User: The target is pectinesterase inhibitor 7-like from Mangifera indica.

Target sequence: MNTGTSPTLFLLPVLFLFDHRLISALNINAMPSVDFIPSPRPGSQPLTKGSDFIRSSCKCTSYPDLCYASLKAYSSSIHEDPVELACVAIGVSLKKVKKMSSYLANLSRKGDIHSDPRASSALQDCVSLFGDVVDEIQDSLKQMHDLGSAGSSKERLRFLLSNVQTWMSAALTYQETCTDDFDDVADKPLKSDVINKCAYVKKLTSNALALVNDYAEKATS

Starting minibinder: MTLKELRKEIKELEEKVREKYKNVSPALQKMFKLALNEDVTPEDFENAFKEVNKDREKYEKEEKRFLAGMAKFYRQLVKEAEKK

Modelled complex:
């Protein structure tokens, strides 16, 4: 018996279809026009340096498999630049946080939520908290794009990165507060759906912060 | 929105923490001092946040609300300083 007949299960098949096509694209044996190209040898360099860089960098995060999976599609834009890696990670987190914010807002407006005052109250608070999450992550990304303004000043660079670290940490705290508000809410599918979706998005934010922390340590030590 | 409004908000959040919890960590006590002090430096905020972030999972709900409010206040403070 599977409890996955909810909207989460519906989303999984759609996401799995996209992932399935990416898995097929990762099959290194499927080379186009291989018969015409005078391929010198099987076992040519099968991986991009960008993908190796992402996988290695993700080892510093609490969720390394998710870190790689969420960032591997951006390997060409990242190249081997740890600043760009952190920026992309923050951007991925921001995109999912914005989707979570919309999801919460939609749930908050549904009429059947009003029959459960504790769930309604927790949900309204989460909508407000996720507004703040969006703002903190958005300003963090803007600050990351402005790191060049530090020039050669390590002290200025340290300050700018410290702001990002503070705001991303606050974003994590707001996300945790949202799930904490549901502690007194009855165990129904709505609660589980909110908590599971929030946990997923929080992991992305956590991984992005870890990548910032790693860069900040190396760049300002 | 304004620094005055945000300062009022964090004062109310601090009062809730003090009413609900008899003891708080040394890192949180340092944050309380920043909430009251108009002459804090950006370095003081930076150091205080580093300390609280070491144990972020250990804070209770009202403590988390206060800390997030402080970060929001600090973010606005930075924005105001950069307009000059």
């Amino acid at each position: 018996m599977n409890t996955g007949t909810s909207p989460t299960l519906f989303l999984l098949p759609v996401l799995f279809l996209f992932d399935h096509r990416l898995i097929s694209a990762l099959n290194i044996n499927a080379m186009p026009s291989v018969d015409f190209i005078p391929s010198p040898r099987p076992g040519s360099q099968p991986l991009t340096k960008g993908s190796d860089f992402i996988r290695s960098s993700c080892k510093c995060t609490s969720y390394p498999d998710l870190c790689y999976a969420s960032l591997k599609a951006y390997s060409s834009s990242i190249h081997e630049d740890p600043v760009e890696l952190a920026c992309v990670a923050i951007g991925v987190s921001l995109k999912k946080v914005k989707k979570m914010s919309s999801y919460l807002a939609n749930l908050s407006r549904k009429g059947d939520i009003h029959s459960d005052p504790r769930a309604s109250s927790a949900l309204q608070d989460c909508v407000s908290l996720f507004g703040d999450v969006v703002d903190e992550i958005q300003d963090s990304l803007k600050q990351m794009h402005d790191l060049g303004s530090a020039g050669s000043s390590k002290e200025r660079l340290r300050f700018l990165l410290s702001n990002v670290q503070t705001w991303m940490s606050a974003a994590l705290t707001y996300q945790e507060t949202c799930t904490d508000d549901f502690d007194d809410v009855a165990d129904k599918p709505l609660k589980s759906d909110v908590i599971n979706k929030c946990a997923y998005v929080k992991k992305l934010t956590s991984n992005a912060l870890a990548l910032v922390n790693d860069y900040a340590e190396k760049a300002t030590s | 929105m304004t620094l005055k409004e945000l300062r009022k908000e964090i004062k109310e959040l601090e009062e809730k923490v003090r009413e609900k919890y008899k003891n708080v960590s040394p890192a949180l006590q340092k944050m309380f001092k920043l909430a009251l002090n108009e002459d804090v430096t950006p370095e003081d905020f930076e150091n205080a946040f580093k300390e609280v972030n070491k144990d972020r999972e250990k804070y209770e709900k009202e403590e988390k609300r206060f800390l997030a409010g402080m970060a929001k206040f600090y973010r606005q403070l930075v924005k105001e300083a950069e307009k000059k």

Reply: All structures and outcomes here are computed predictions, not laboratory measurements.

User: What does L28Q do to the binder?

Reply: Predicted binding is much weaker than for the starting design, which remains the incumbent. Neither leucine nor glutamine at this helix 2 position makes steady contact with the target, so the interface offers no explanation.

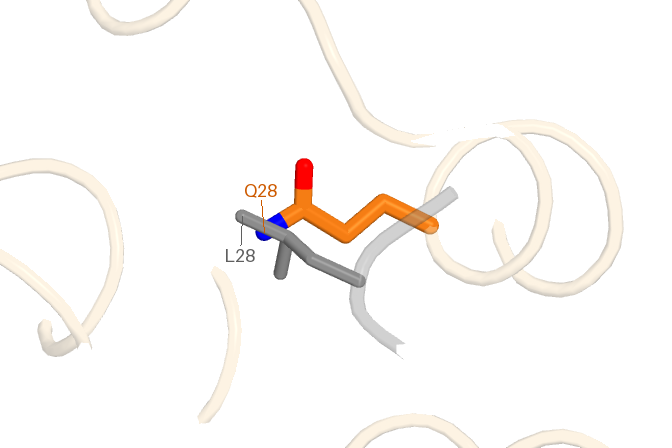
Binder edit L28Q, with the old side chain gray and the new one orange; target residues, blue in these close-ups, are too distant to appear. These views use one predicted model apiece and draw its polar contacts as dashes; some don't hold up in repeat predictions, and the text doesn't count them.

User: And E82F?

Reply: It scores far below the incumbent. On helix 4, binder Glu82 forms a salt bridge with target Arg156, whereas phenylalanine rests against Arg156 and Phe159. Binder Glu57 also ends up near the like-charged target Glu176. The new packing apparently cannot replace the charge pairing.

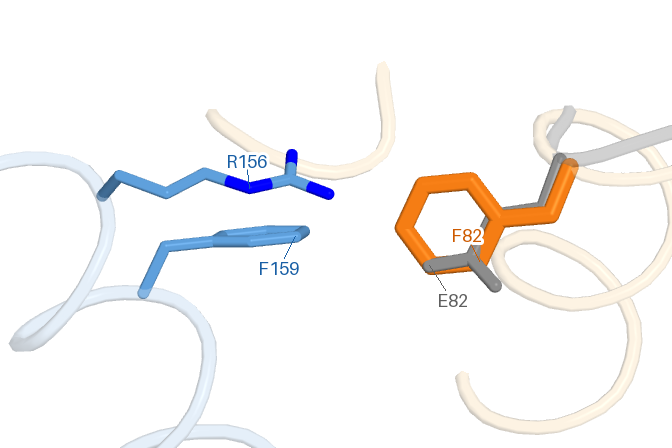
E82F beside target Arg156 and Phe159.

User: How does K79L fare?

Reply: It is predicted to destabilize the complex greatly. Binder Lys79, also on helix 4, pairs with target Asp139, which leucine only grazes. A hydrophobic side chain probably suits this acidic patch poorly.

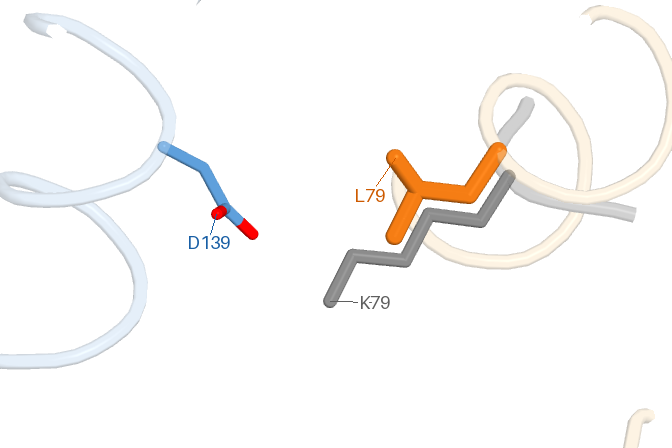
K79L beside target Asp139.

User: What about N23K + E46Q + A68L?

Reply: Predicted affinity is higher, and this variant becomes the incumbent. On helix 3, binder Glu46 only packs against target Ser162. Gln46 keeps that contact, adds packing on Phe159, and hydrogen-bonds to Asn163 and the Phe159 backbone. On helix 4, binder Leu68 gives up alanine's backbone hydrogen bond to target Tyr174 but spreads across Ala170, Thr173 and Tyr174. Loop position 23 stays clear of the target.

The new amide and larger hydrophobic surface could both help, but neither is isolated. Binder Lys79 loses its salt bridge here, so that pairing seems dispensable.

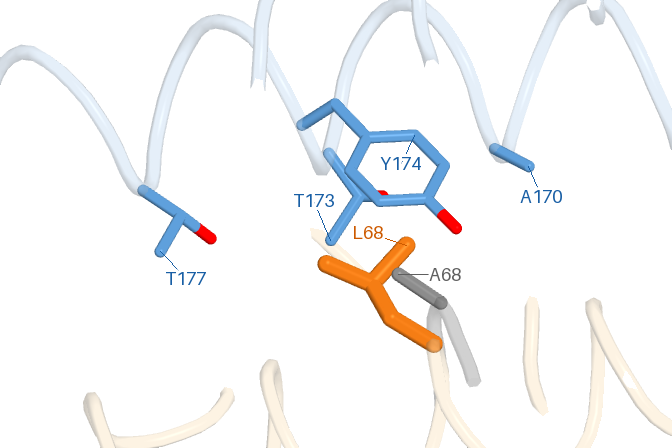
A68L among target Ala170, Thr173, Tyr174 and Thr177.

User: What happens with F49W + R56A + R75N?

Reply: This variant is predicted to bind more weakly. On helix 3, binder Trp49 keeps phenylalanine's contact with target Thr166 and reaches Ala170 and Ser169. However, Ala56 loses arginine's packing on target Ser169 and Leu172, hydrogen bond to Thr173 and salt bridge with Glu176. On helix 4, binder Asn75 hydrogen-bonds to target Glu136 and Trp167, replacing arginine's salt bridges with Glu136 and Asp139. Removing positive charge from an acidic face plausibly outweighs the gains.

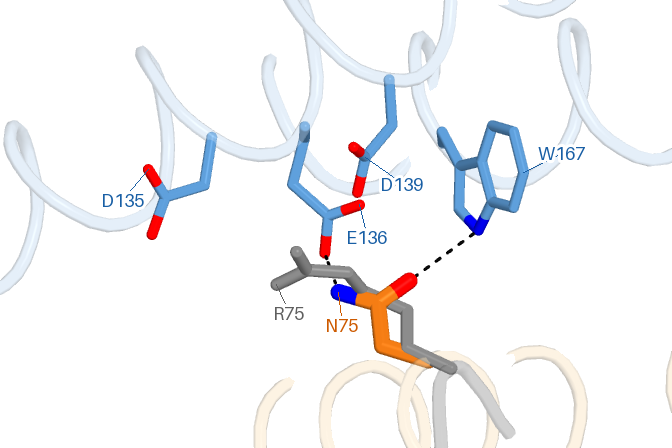
R75N near target Asp135, Glu136, Asp139 and Trp167.

User: And K64D + L68Y + Y74N?

Reply: It scores far below the incumbent, with no reliable pose from which to read new contacts. All these edits lie on helix 4. In the incumbent, Lys64 pairs with target Glu176 and Asp180, which could repel aspartate. Tyrosine might crowd the Leu68 site, and asparagine might not match Tyr74's reach to target Asn163 and Thr166.

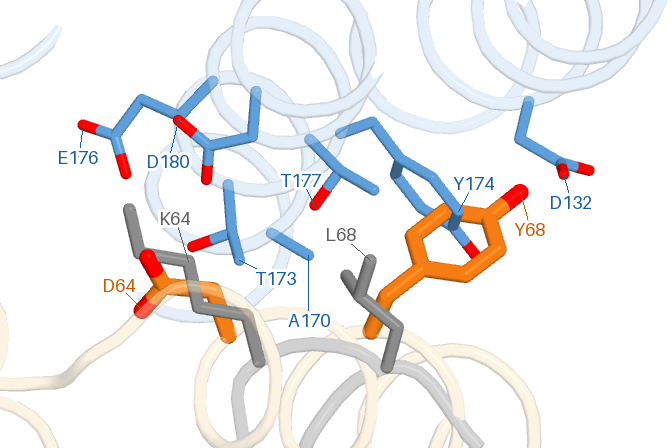
L68Y and K64D laid onto the incumbent's pose, near target Ala170, Tyr174, Glu176 and Asp180.

User: How about Q46F + R56N + R65Y + K72L?

Reply: Predicted affinity is far lower, and the binder's placement is again uncertain. The edits remove Gln46's hydrogen-bonding amide, Arg56's charge opposite target Glu176, and Arg65's charge opposite target Asp125 and Asp181. Binder Lys72, on helix 4 with Arg65, only brushes target Asp132 and Tyr174 in the incumbent. Lost polar pairings are a likely cause, though no single edit can be blamed.

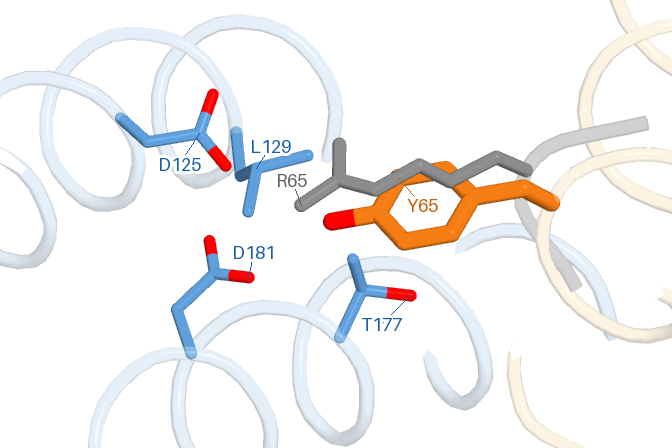
R65Y laid onto the incumbent's pose, near target Asp125, Leu129, Thr177 and Asp181.

User: What does R65E do?

Reply: It is predicted to destabilize the complex severely. Binder Arg65 bridges target Asp125 and Asp181 and lies against Thr177, while glutamate holds no steady contact. Reversing the charge probably turns attraction into repulsion.

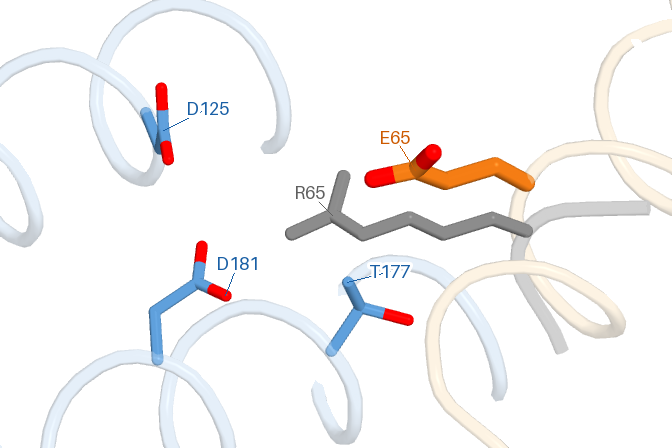
R65E near target Asp125, Thr177 and Asp181.

User: And Q46A?

Reply: Predicted binding is much weaker. Alanine still touches target Ser162 but loses glutamine's hydrogen bonds and its packing on Phe159. Binder Arg56 and Arg65 also shed some packing. This single edit suggests that Gln46 helps anchor helix 3.

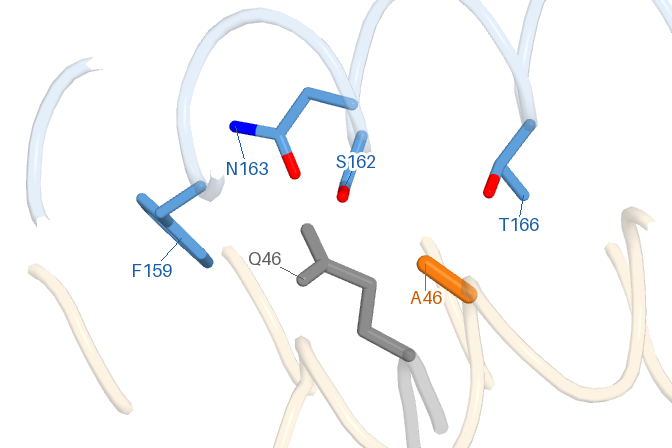
Q46A near target Phe159, Ser162, Asn163 and Thr166.

User: What comes of R56Q + L68V + Y74F + R75K?

Reply: The variant scores well below the incumbent, a large drop. Binder Gln56 hydrogen-bonds to target Thr173 and the Ser169 backbone but lacks the Glu176 salt bridge. The smaller Val68 contacts only target Tyr174. Binder Phe74 gains packing on target Trp167 but has no hydroxyl to bond with Asn163. Binder Lys75 retains arginine's salt bridges with less packing. Their separate effects cannot be untangled here.

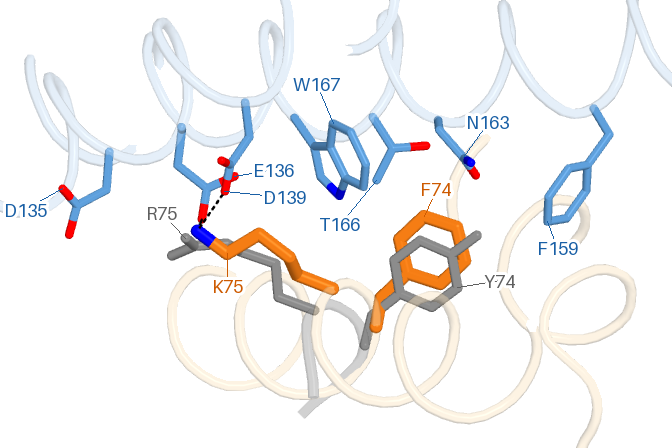
R75K and Y74F near target Glu136, Asp139, Asn163, Thr166 and Trp167.

User: And Q46E + R56Y + L68A?

Reply: It is predicted to bind far more weakly, in a different pose. Binder Glu46 has no steady contact, and Tyr56 packs against target Phe18 and hydrogen-bonds to its backbone, although Ala68 still meets target Ala170, Thr173 and Tyr174. Losing the polar contacts of both Gln46 and Arg56 may let the binder shift.

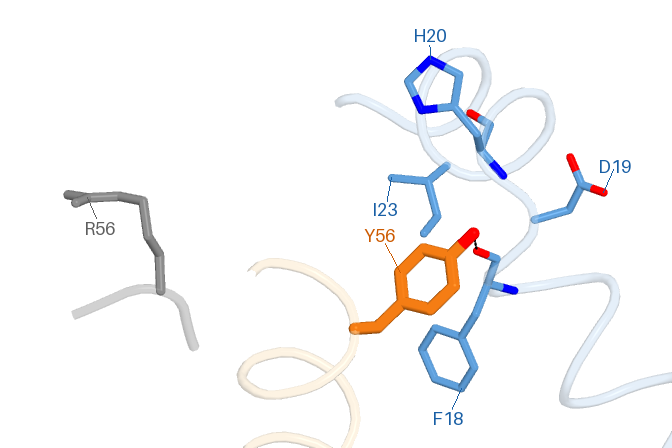
R56Y with the old binder laid onto the new pose, near target Phe18, Asp19, His20 and Ile23.

User: What about L68P?

Reply: Predicted affinity falls sharply. Proline touches target Leu129 and Tyr174 but leaves Ala170 and Thr173, and binder Lys61 loses its salt bridge to target Asp181. Proline lacks the backbone NH a helix needs, so it may also distort helix 4.

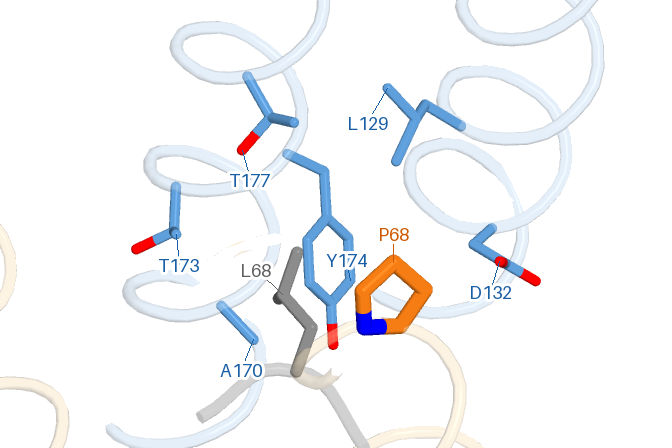
L68P among target Leu129, Ala170, Thr173 and Tyr174.

User: How does R75K do alone?

Reply: It is predicted to stabilize the complex and becomes the incumbent. Lysine keeps the salt bridges to target Glu136 and Asp139 while giving up arginine's packing on Asp135, Glu136 and Trp167. Charge seems to matter more than bulk here, though the contacts don't explain the gain. The earlier drop involving R75K therefore probably stems from its companion edits.

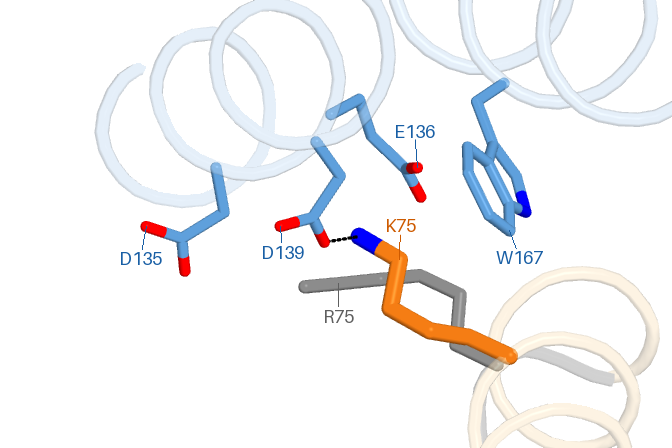
R75K near target Asp135, Glu136, Asp139 and Trp167.

User: And L28Q + M31A + D44E + Y59L?

Reply: Predicted binding is stronger, making this the incumbent. None of these positions, in helix 2, helix 3 and a loop, steadily contacts the target before or after. Elsewhere, binder Lys50 gains a hydrogen bond to target Ser162, Leu67 meets target Thr173, and Lys61 switches from target Asp181 to Asp183. Binder Glu57 also moves away from target Glu176, perhaps easing repulsion. The effect looks indirect, and since L28Q alone scores far below the starting design, its effect may depend on context.

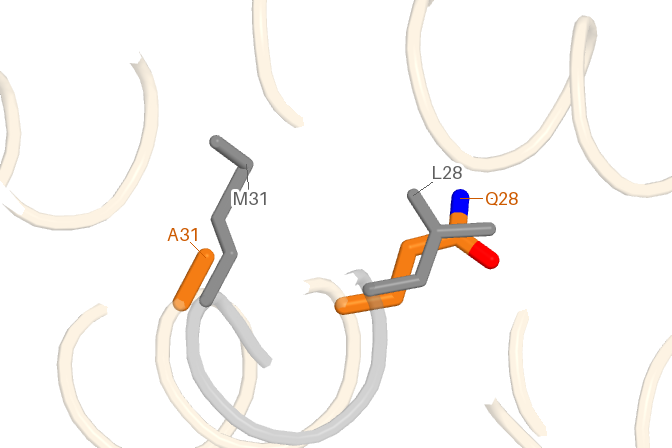
L28Q and M31A, with no target residue close enough to draw.

User: What does F49L do?

Reply: Predicted affinity is essentially unchanged, so the incumbent stays. Leucine barely reaches target Thr166, where phenylalanine packs, and binder Leu67 loses contact with target Thr173. Those contacts appear to contribute little.

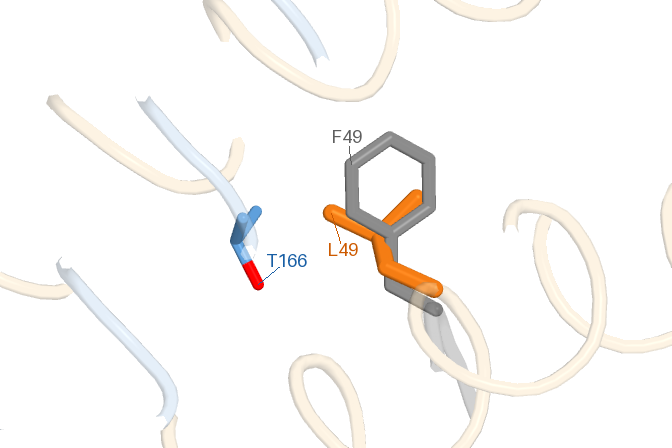
F49L beside target Thr166.

User: Which design is best overall?

Reply: The one carrying N23K + L28Q + M31A + D44E + E46Q + Y59L + A68L + R75K. It scores far above the start, and its interface is modelled with confidence.

Final sequence: MTLKELRKEIKELEEKVREKYKKVSPAQQKAFKLALNEDVTPEEFQNAFKEVNKDREKLEKEEKRFLLGMAKFYKQLVKEAEKK

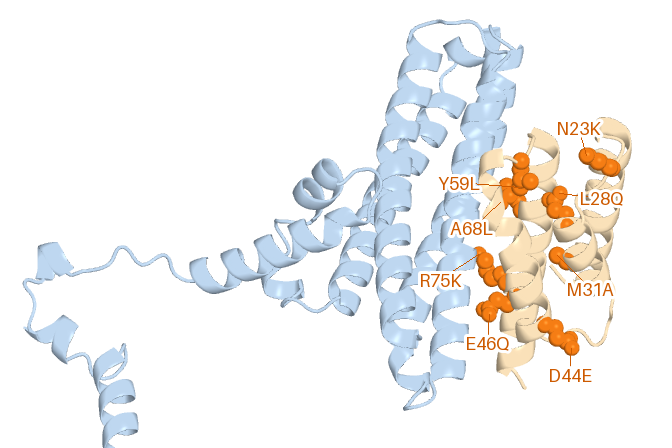
The final complex, with the target pale blue, the binder pale orange and side chains that differ from the start as orange spheres.

User: What does this target want from a binder?

Reply: The predictions favor positive side chains on helices 3 and 4 facing its acidic surface: binder Arg65 at target Asp125 and Asp181, and Lys75 at Glu136 and Asp139. Binder Arg56 at target Glu176 and Lys64 at Glu176 and Asp180 fit that pattern, though both are changed only in combinations.

They also favor a hydrogen-bonding glutamine at binder position 46 beside target Phe159 and Asn163, and a helix-compatible hydrophobe such as Leu68 over target Ala170, Thr173 and Tyr174. With less direct support, binder Tyr74 suits target Asn163, while position 49 tolerates phenylalanine or leucine.

They disfavor reversing the charge at binder position 65, trimming Gln46 to alanine, putting proline at 68, and replacing Lys79 or Glu82, which faces target Arg156, with hydrophobic side chains.